Substitutions in a minibinder against a phasin family protein

The target was a phasin family protein from the Alteromonas/Salinimonas group.

Target sequence: MFEQMNEQFKTAMKPMTDLASLNMNTMQSLAEKQSELYSTMMSESMNYVEQVSGKKDLMAVAETQKAYLETMQEKMSETAKSSYSIMSEAQQKAGEMFKGVSESMTSSFSAATKK

Starting binder sequence: SSEEEIELLEEIIELYEKLIEQMEKAIEAAEKSEGASEEQIEKMKGFLAFLKENLARDESLEAKVES

In silico complex, binder last:
């Protein structure tokens, strides 16, 4: 009796723990992407400051600044695309979990009403 | 030449404006998500301020070159 009730609890809790795990893994992946972006932006900014240090030619400084800004825009775009991909996959998996639950409930209801 | 300097500064100003807009959107998203720490948000705002200061400097430089 205790073993059967324990197994029923584990079976009922698995979809909830799977959804919670999906949410936590998704949040961790997004946080990692944001942290990587910040680290990259700081590193590129420090490289930029070093590259322009000592330069006195306006055109040379401006060309270096342009290259730096183009790199920063590219890194932000890459992070946005990765974050969107992470969120899209999580939403797709959550949707599959919800659809499976909805179908299970519909089948149980249909079986119950046939009696 | 002055014309080449002005064209390059205008490109740089446009890049700053785009990057600032992207950074503002990223900060807004981080504030809404509850997943980003307050420390991370403050660092992002500090970087936004750095971008805005550089934009203002380059806009002033462009005005001086044009005059």
């Amino acid at each position: 009796m205790f073993e059967q009730m324990n197994e029923q609890f584990k079976t009922a809790m698995k979809p909830m723990t799977d959804l919670a795990s999906l949410n936590m893994n998704t949040m961790q992946s997004l946080a990692e992407k944001q942290s990587e972006l910040y680290s990259t932006m700081m590193s590129e900014s420090m490289n930029y400051v070093e590259q322009v240090s000592g330069k006195k030619d306006l055109m040379a400084v401006a060309e270096t600044q342009k290259a730096y800004l183009e790199t920063m825009q590219e890194k932000m775009s890459e992070t946005a695309k990765s974050s969107y991909s992470i969120m899209s996959e999580a939403q797709q998996k959550a949707g599959e979990m919800f659809k499976g639950v909805s179908e299970s409930m519909t089948s149980s209801f249909s079986a119950a009403t046939k009696k | 030449s002055s014309e080449e300097e002005i064209e390059l500064l205008e490109e740089i100003i446009e890049l700053y404006e785009k990057l600032i807009e992207q950074m503002e959107k990223a900060i807004e998203a981080a504030e809404k998500s509850e997943g980003a720490s307050e420390e991370q948000i403050e660092k992002m705002k500090g970087f936004l301020a750095f971008l805005k200061e550089n934009l203002a400097r380059d806009e002033s430089l462009e005005a001086k070159v044009e005059s």

All structures and changes in binding described here were computational predictions, and none was measured in the lab.

Round 1 made the substitution E4Q in the binder, and the predicted verdict on binding was no real change from the starting design, which served as the reference. Glu4, in the binder's first helix, only grazed Met59 of the target, and Gln4 did the same. Removing a charge while keeping the side chain's shape apparently mattered little at the rim of the interface. The substitution was not kept.

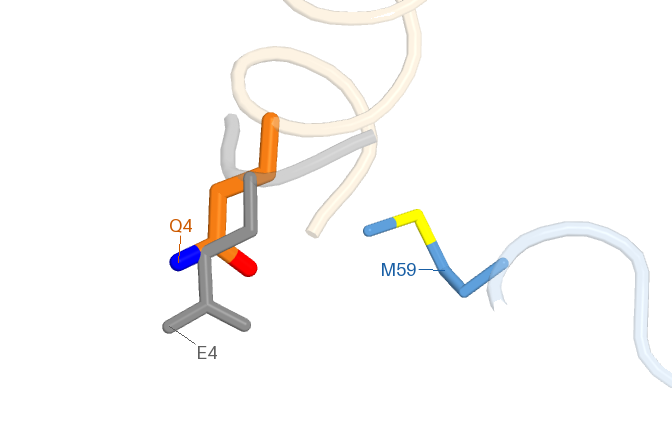
E4Q beside target Met59, with the old side chain in gray, the new one in orange and target residues in blue. Each close-up shows one of several predicted models, with close polar atoms joined by dashes; a bond that most other predictions lack is treated as absent in the text.

Round 2 combined E11Y and A26V, which left the modelled interaction essentially undisturbed. Binder Glu11 had formed a salt bridge with target Lys66, whereas Tyr11 lay against that lysine and hydrogen-bonded to target Glu70. Further along the first helix, Ala26 had no steady contact, and Val26 only brushed the target's Gln34 and Met76. The tyrosine may have traded one useful interaction for another of similar worth. Neither substitution was carried forward.

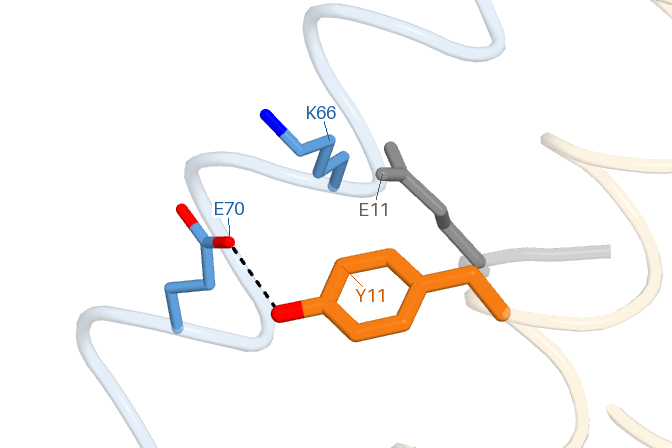
E11Y with target Lys66 and Glu70.

Under G35F, in round 3, predicted binding was far better. Gly35, in the loop between the binder's helices, had scarcely reached target Met27. Phe35 rested against the target's Met27, Leu30 and Gln34, and binder Met44 gained a contact with Gln34 as well. Glycine has no side chain to bury, so the ring probably helped by covering a largely nonpolar patch that had been left open. This design became the reference.

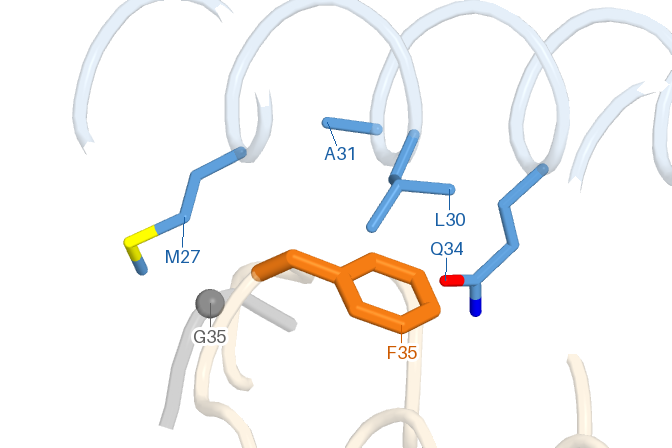
G35F with target Met27, Leu30, Ala31 and Gln34.

In round 4, computed affinity after K18L and F35N stood far below that of the reference. Binder Lys18, in the first helix, had only skimmed target Gln73, while Phe35 had covered the patch around Met27. The variant could not be placed on the target with confidence, so its contacts were unknown. Replacing the ring with a small polar amide was the likelier cause, given round 3, but K18L was never tested alone. Both were discarded.

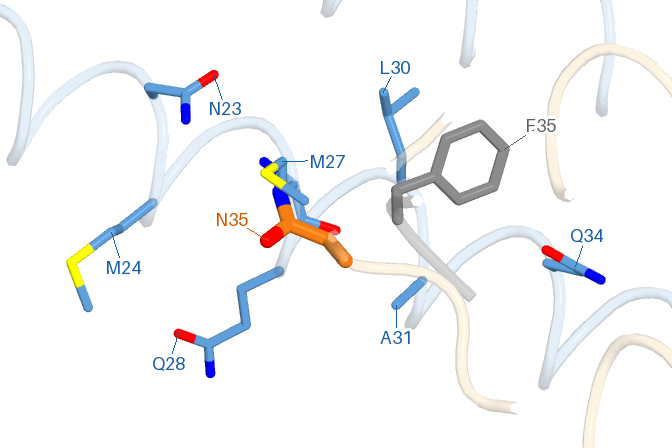
F35N, with the variant laid onto the earlier design's pose, near target residues including Met27, Leu30 and Gln34.

Round 5 introduced A30V, and the predicted verdict was much weaker binding. Alanine and valine at this position in the binder's first helix both made only glancing contact with target Gln34. The differences lay elsewhere: binder Phe35 left the target's Leu30 and Gln34 and picked up Met24, while binder Met23 lost target Met76. Valine branches close to the backbone and suits a helix less well than alanine, so it may have disturbed the seating of the helix and nearby loop. Ala30 was retained.

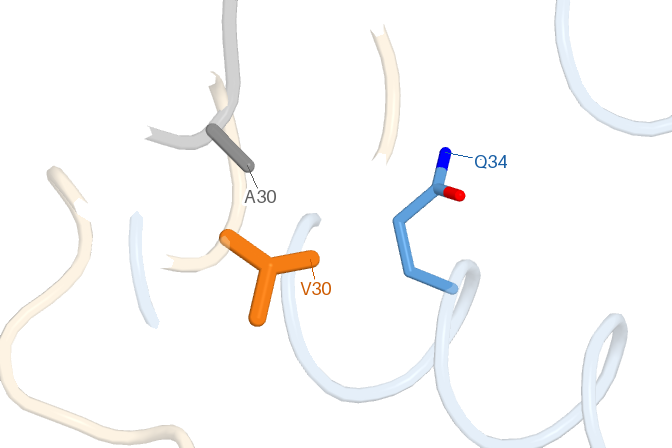
A30V beside target Gln34.

Due to Q22M and K43F, in round 6, the modelled interaction was severely undermined. Met22 in the binder's first helix lay against target Met76, as Gln22 had. Phe43 in the second helix kept the contact that Lys43 had made with target Tyr38 and added target Met42. Binder Leu19 also gained target Gln73, while binder Met44 lost target Gln34. These modest shifts did not explain so large a drop, and neither substitution could be singled out. The reference stayed as it was.

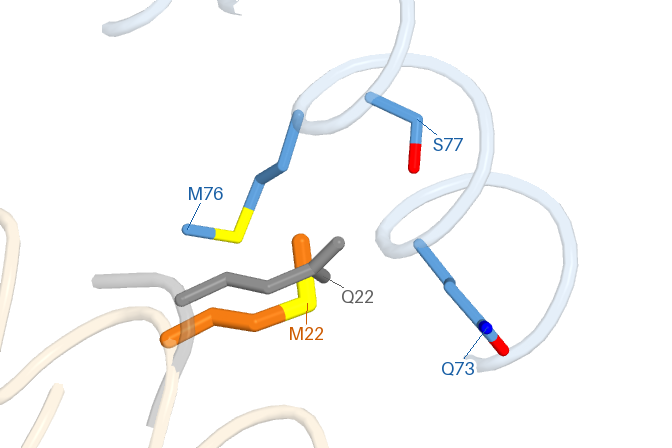
Q22M with target Gln73, Met76 and Ser77.

Round 7 paired L15F with E34D, under which predicted binding was far worse. Binder Leu15, in the first helix, had packed against the target's Leu69 and Glu70, and binder Glu34, in the loop, had only just reached target Met27. No reliable bound arrangement emerged for the variant. A rigid ring might have crowded the space at Leu69, or the shorter aspartate might have altered the loop next to Phe35. The pair was dropped.

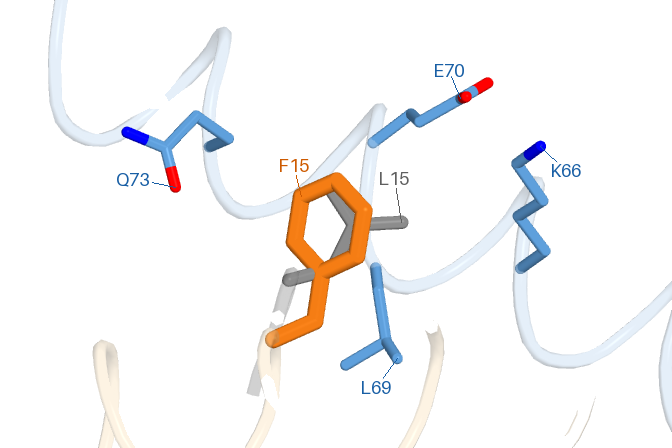
L15F with target Lys66, Leu69, Glu70 and Gln73.

In round 8, expected affinity after Y16L stood above that of the reference. Tyr16, in the binder's first helix, had hydrogen-bonded to target Gln65 and leaned on both Gln65 and Leu69. Leu16 kept only the contact with Leu69. Around it, binder Leu19 gained the target's Leu69 and Gln73, and binder Met44 gained Tyr38, although Phe35 let go of Leu30 and Gln34. The smaller nonpolar side chain may have let the helices settle more snugly on the target, outweighing the lost hydrogen bond. The design carrying G35F and Y16L became the reference.

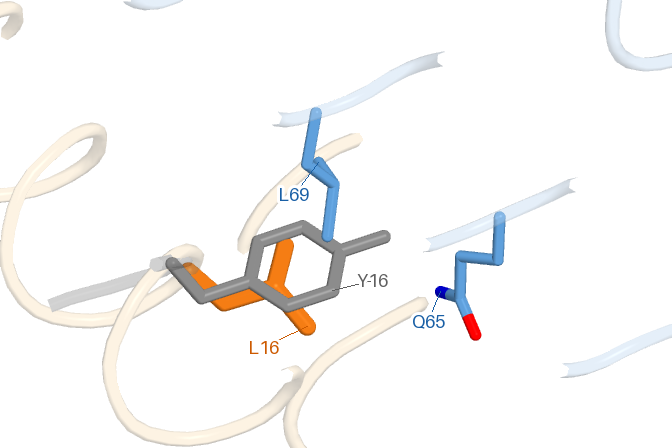
Y16L with target Gln65 and Leu69.

Round 9 tested M23L with K52Q, and the predicted verdict on binding was that it held steady. Binder Met23, in the first helix, had packed against target Met76, whereas the shorter Leu23 only grazed Met76 and Tyr38. Position 52, in the second helix, had no lasting target contact as either lysine or glutamine. Close packing between position 23 and Met76 therefore seemed dispensable. Neither substitution was kept.

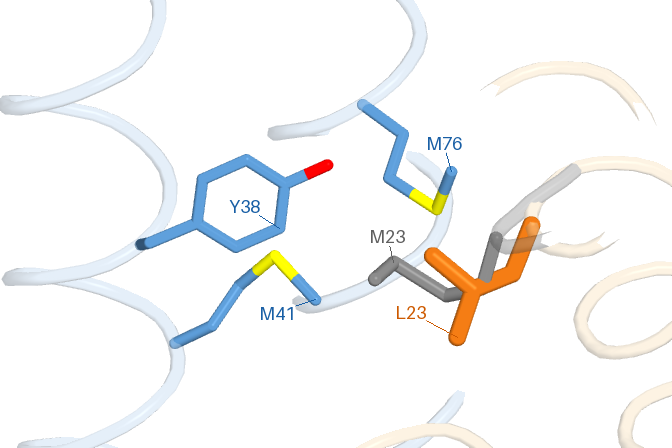
M23L with target Tyr38, Met41 and Met76.

Round 10 made K25E, which left the computed interaction about as it was. Neither Lys25 nor Glu25, in the binder's first helix, held a steady contact with the target. That probably explained why even a reversal of charge was tolerated. The reference kept Lys25.

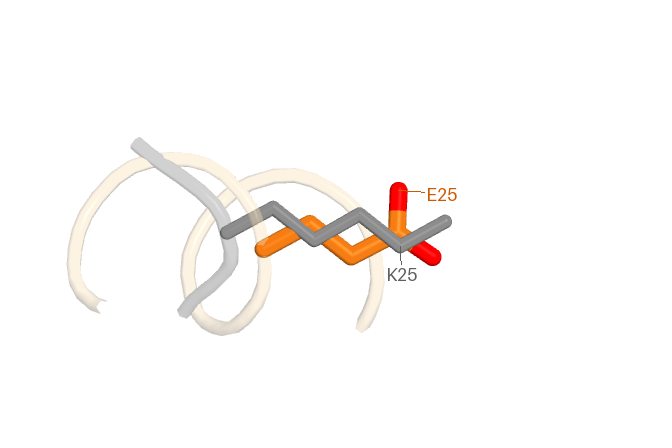
K25E, with no target residue close enough to be drawn.

Under M23Y and M44V, in round 11, predicted binding was much worse. Binder Tyr23 kept the contact with target Met76 and added Met41. In the second helix, however, Met44 had rested on target Tyr38, and Val44 lost it and barely reached Met41. Valine was plausibly too short to span the gap to Tyr38, though crowding by the new tyrosine could also have contributed. Both were set aside.

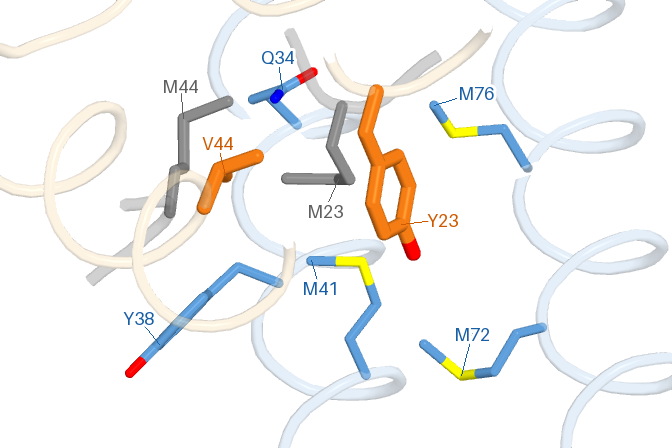
M23Y and M44V with target Gln34, Tyr38, Met41, Met72 and Met76.

In round 12, modelled affinity after L16E and L61F fell below that of the reference. Binder Glu16 stayed against target Leu69 and restored a hydrogen bond to Gln65. Binder Leu61, in the second helix, had packed against target Leu58, but Phe61 found no stable partner. Binder Glu5 also lost Leu58, and binder Phe50 lost the target's Tyr48 and Val49, while Phe35 regained Leu30. Either a charge beside the nonpolar Leu69 or looser packing around Leu58 could have been responsible. As in round 8, the design with a hydrogen bond from position 16 fared less well than the one with leucine there. Neither substitution was retained.

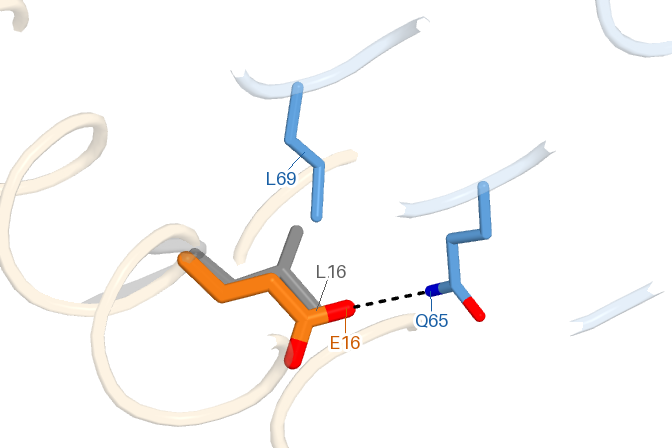
L16E with target Gln65 and Leu69.

Round 13 brought back M23L, this time with K43M, and the predicted verdict was little change in binding. Binder Leu23 again made only light contact with target Met76. Binder Lys43 had no steady contact in this reference, while Met43 lay against the target's Tyr38 and Met42. Phe43 had reached the same residues in round 6, and in neither pairing did the added nonpolar contact bring a net gain. The reference was unchanged.

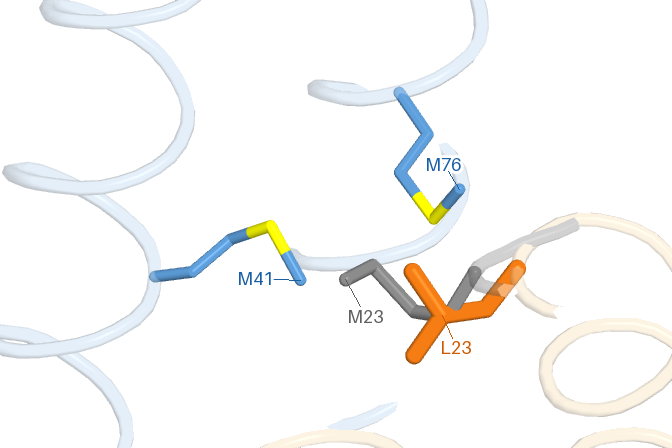
M23L with target Met41 and Met76.

Round 14 introduced Q22P, and the modelled interaction was largely undisturbed. Binder Gln22 had packed against target Met76, which Pro22 only brushed, suggesting that this contact contributed little. Proline lacks the backbone NH needed for helical hydrogen bonding and usually strains a helix, so this result was weak evidence that a real protein would tolerate it. Gln22 stayed.

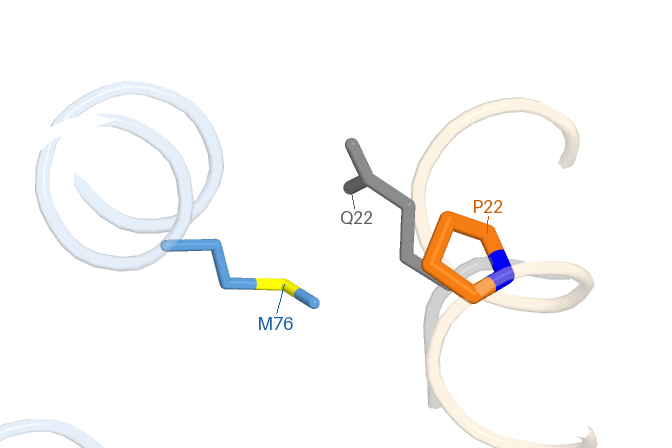
Q22P beside target Met76.

Under L8Y, in round 15, predicted binding was worse. Leu8, in the binder's first helix, sat among the target's Met59, Ala62, Glu63 and Lys66, and Tyr8 contacted the same residues. The contacts alone thus gave no explanation. One possibility was that the shallow hollow over Ala62 fitted leucine better than a long, flat ring with a polar tip. Leu8 was retained.

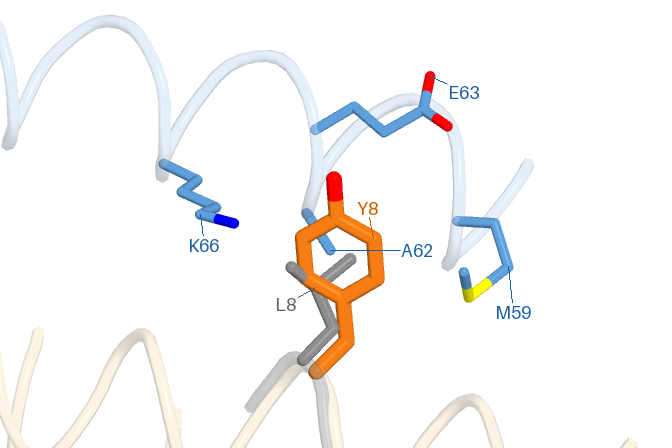
L8Y with target Met59, Ala62, Glu63 and Lys66.

In round 16, computed affinity after L19F stood below that of the reference. Leu19, in the binder's first helix, had packed against the target's Leu69, Met72 and Gln73. Phe19 kept Met72 but exchanged the others for Met41 and Met76. Both side chains were hydrophobic, which pointed to shape as the difference: the ring seemed to need another position, and its new contacts did not compensate. The substitution was not kept.

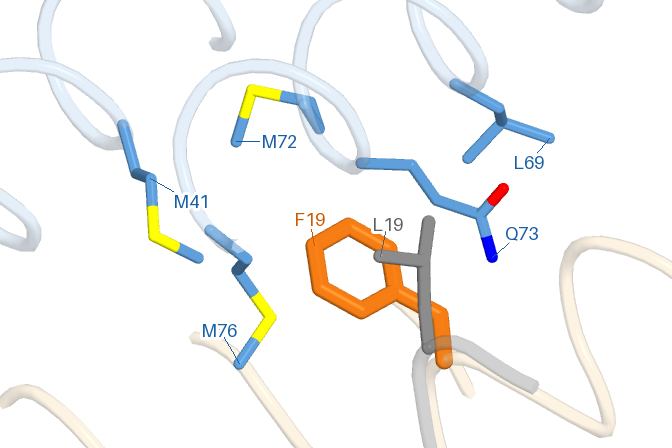
L19F with target Met41, Leu69, Met72, Gln73 and Met76.

Round 17 combined M44Y and F47L in the binder's second helix, and the predicted verdict was improved binding. Met44 had simply rested on target Tyr38. Tyr44 packed against the target's Leu37 and Tyr38, and hydrogen-bonded to the Gln34 side chain and to the backbone of Gln34 and Tyr38. Phe47 had contacted the target's Met41 and Met72, whereas Leu47 contacted Tyr38 and Met41. Binder Met23 also moved from target Met76 to Met41, and binder Phe50 gained target Ser45. Tyrosine offered both a packing surface and a polar group, and the smaller leucine may have made room for it, but their separate contributions were not tested. Both were kept.

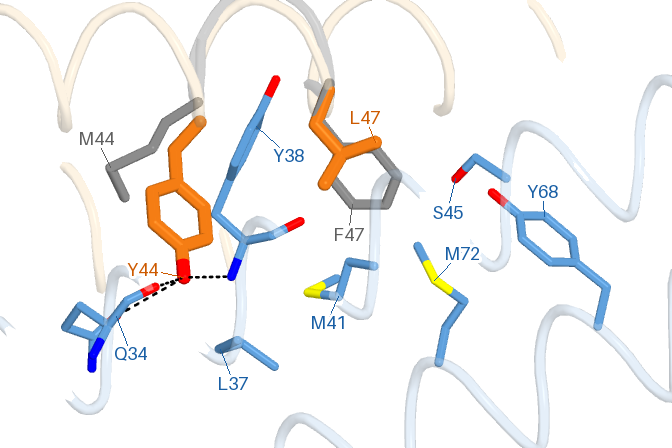
M44Y and F47L with target residues including Gln34, Leu37, Tyr38, Met41 and Met72.

The design from round 17 was the best overall, carrying Y16L, G35F, M44Y and F47L. It was predicted to bind far better than the starting design, and its interface was modelled with confidence.

Final binder sequence: SSEEEIELLEEIIELLEKLIEQMEKAIEAAEKSEFASEEQIEKYKGLLAFLKENLARDESLEAKVES

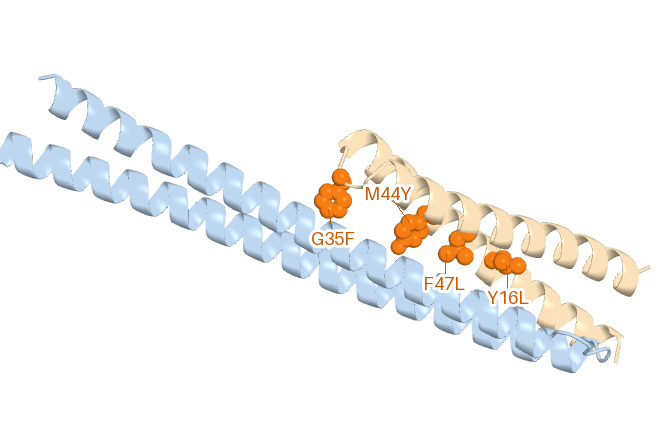
The whole final complex, with the target in pale blue, the binder in pale orange and the side chains that differ from the start as orange spheres.

Overall, the predictions favored moderately sized aliphatic side chains along the binder's first helix. Leu8 and Ile12 covered the area around target Ala62 and Lys66, Leu15 and Leu16 met target Leu69, and Leu19 met target Met72 and Met76. Leucine outperformed an aromatic residue at positions 8, 16 and 19, and Phe15 appeared only in a poorly performing pair. Rings were favored elsewhere: phenylalanine at loop position 35, against target Met27, and tyrosine at position 44, accompanied by Leu47, against target Gln34, Leu37, Tyr38 and Met41.

The modelled interface also included binder Phe50 against the target's Ser45, Tyr48, Val49 and Tyr68, and binder Leu61 against target Leu58. Polar support came from the salt bridge between binder Glu11 and target Lys66, and from hydrogen bonds linking binder Asn54 and Asp58 to target Gln65 and binder Gln40 to the backbone of target Gln34. None of these binder residues was varied on its own, while peripheral positions 4, 25 and 52 tolerated the polar replacements tried. The predictions argued against extra bulk at positions 8 and 19, valine at position 30, and giving up the ring at position 35. Less certainly, because they came in pairs, they also disfavored a short side chain at position 44, a charge at position 16 and phenylalanine at position 61.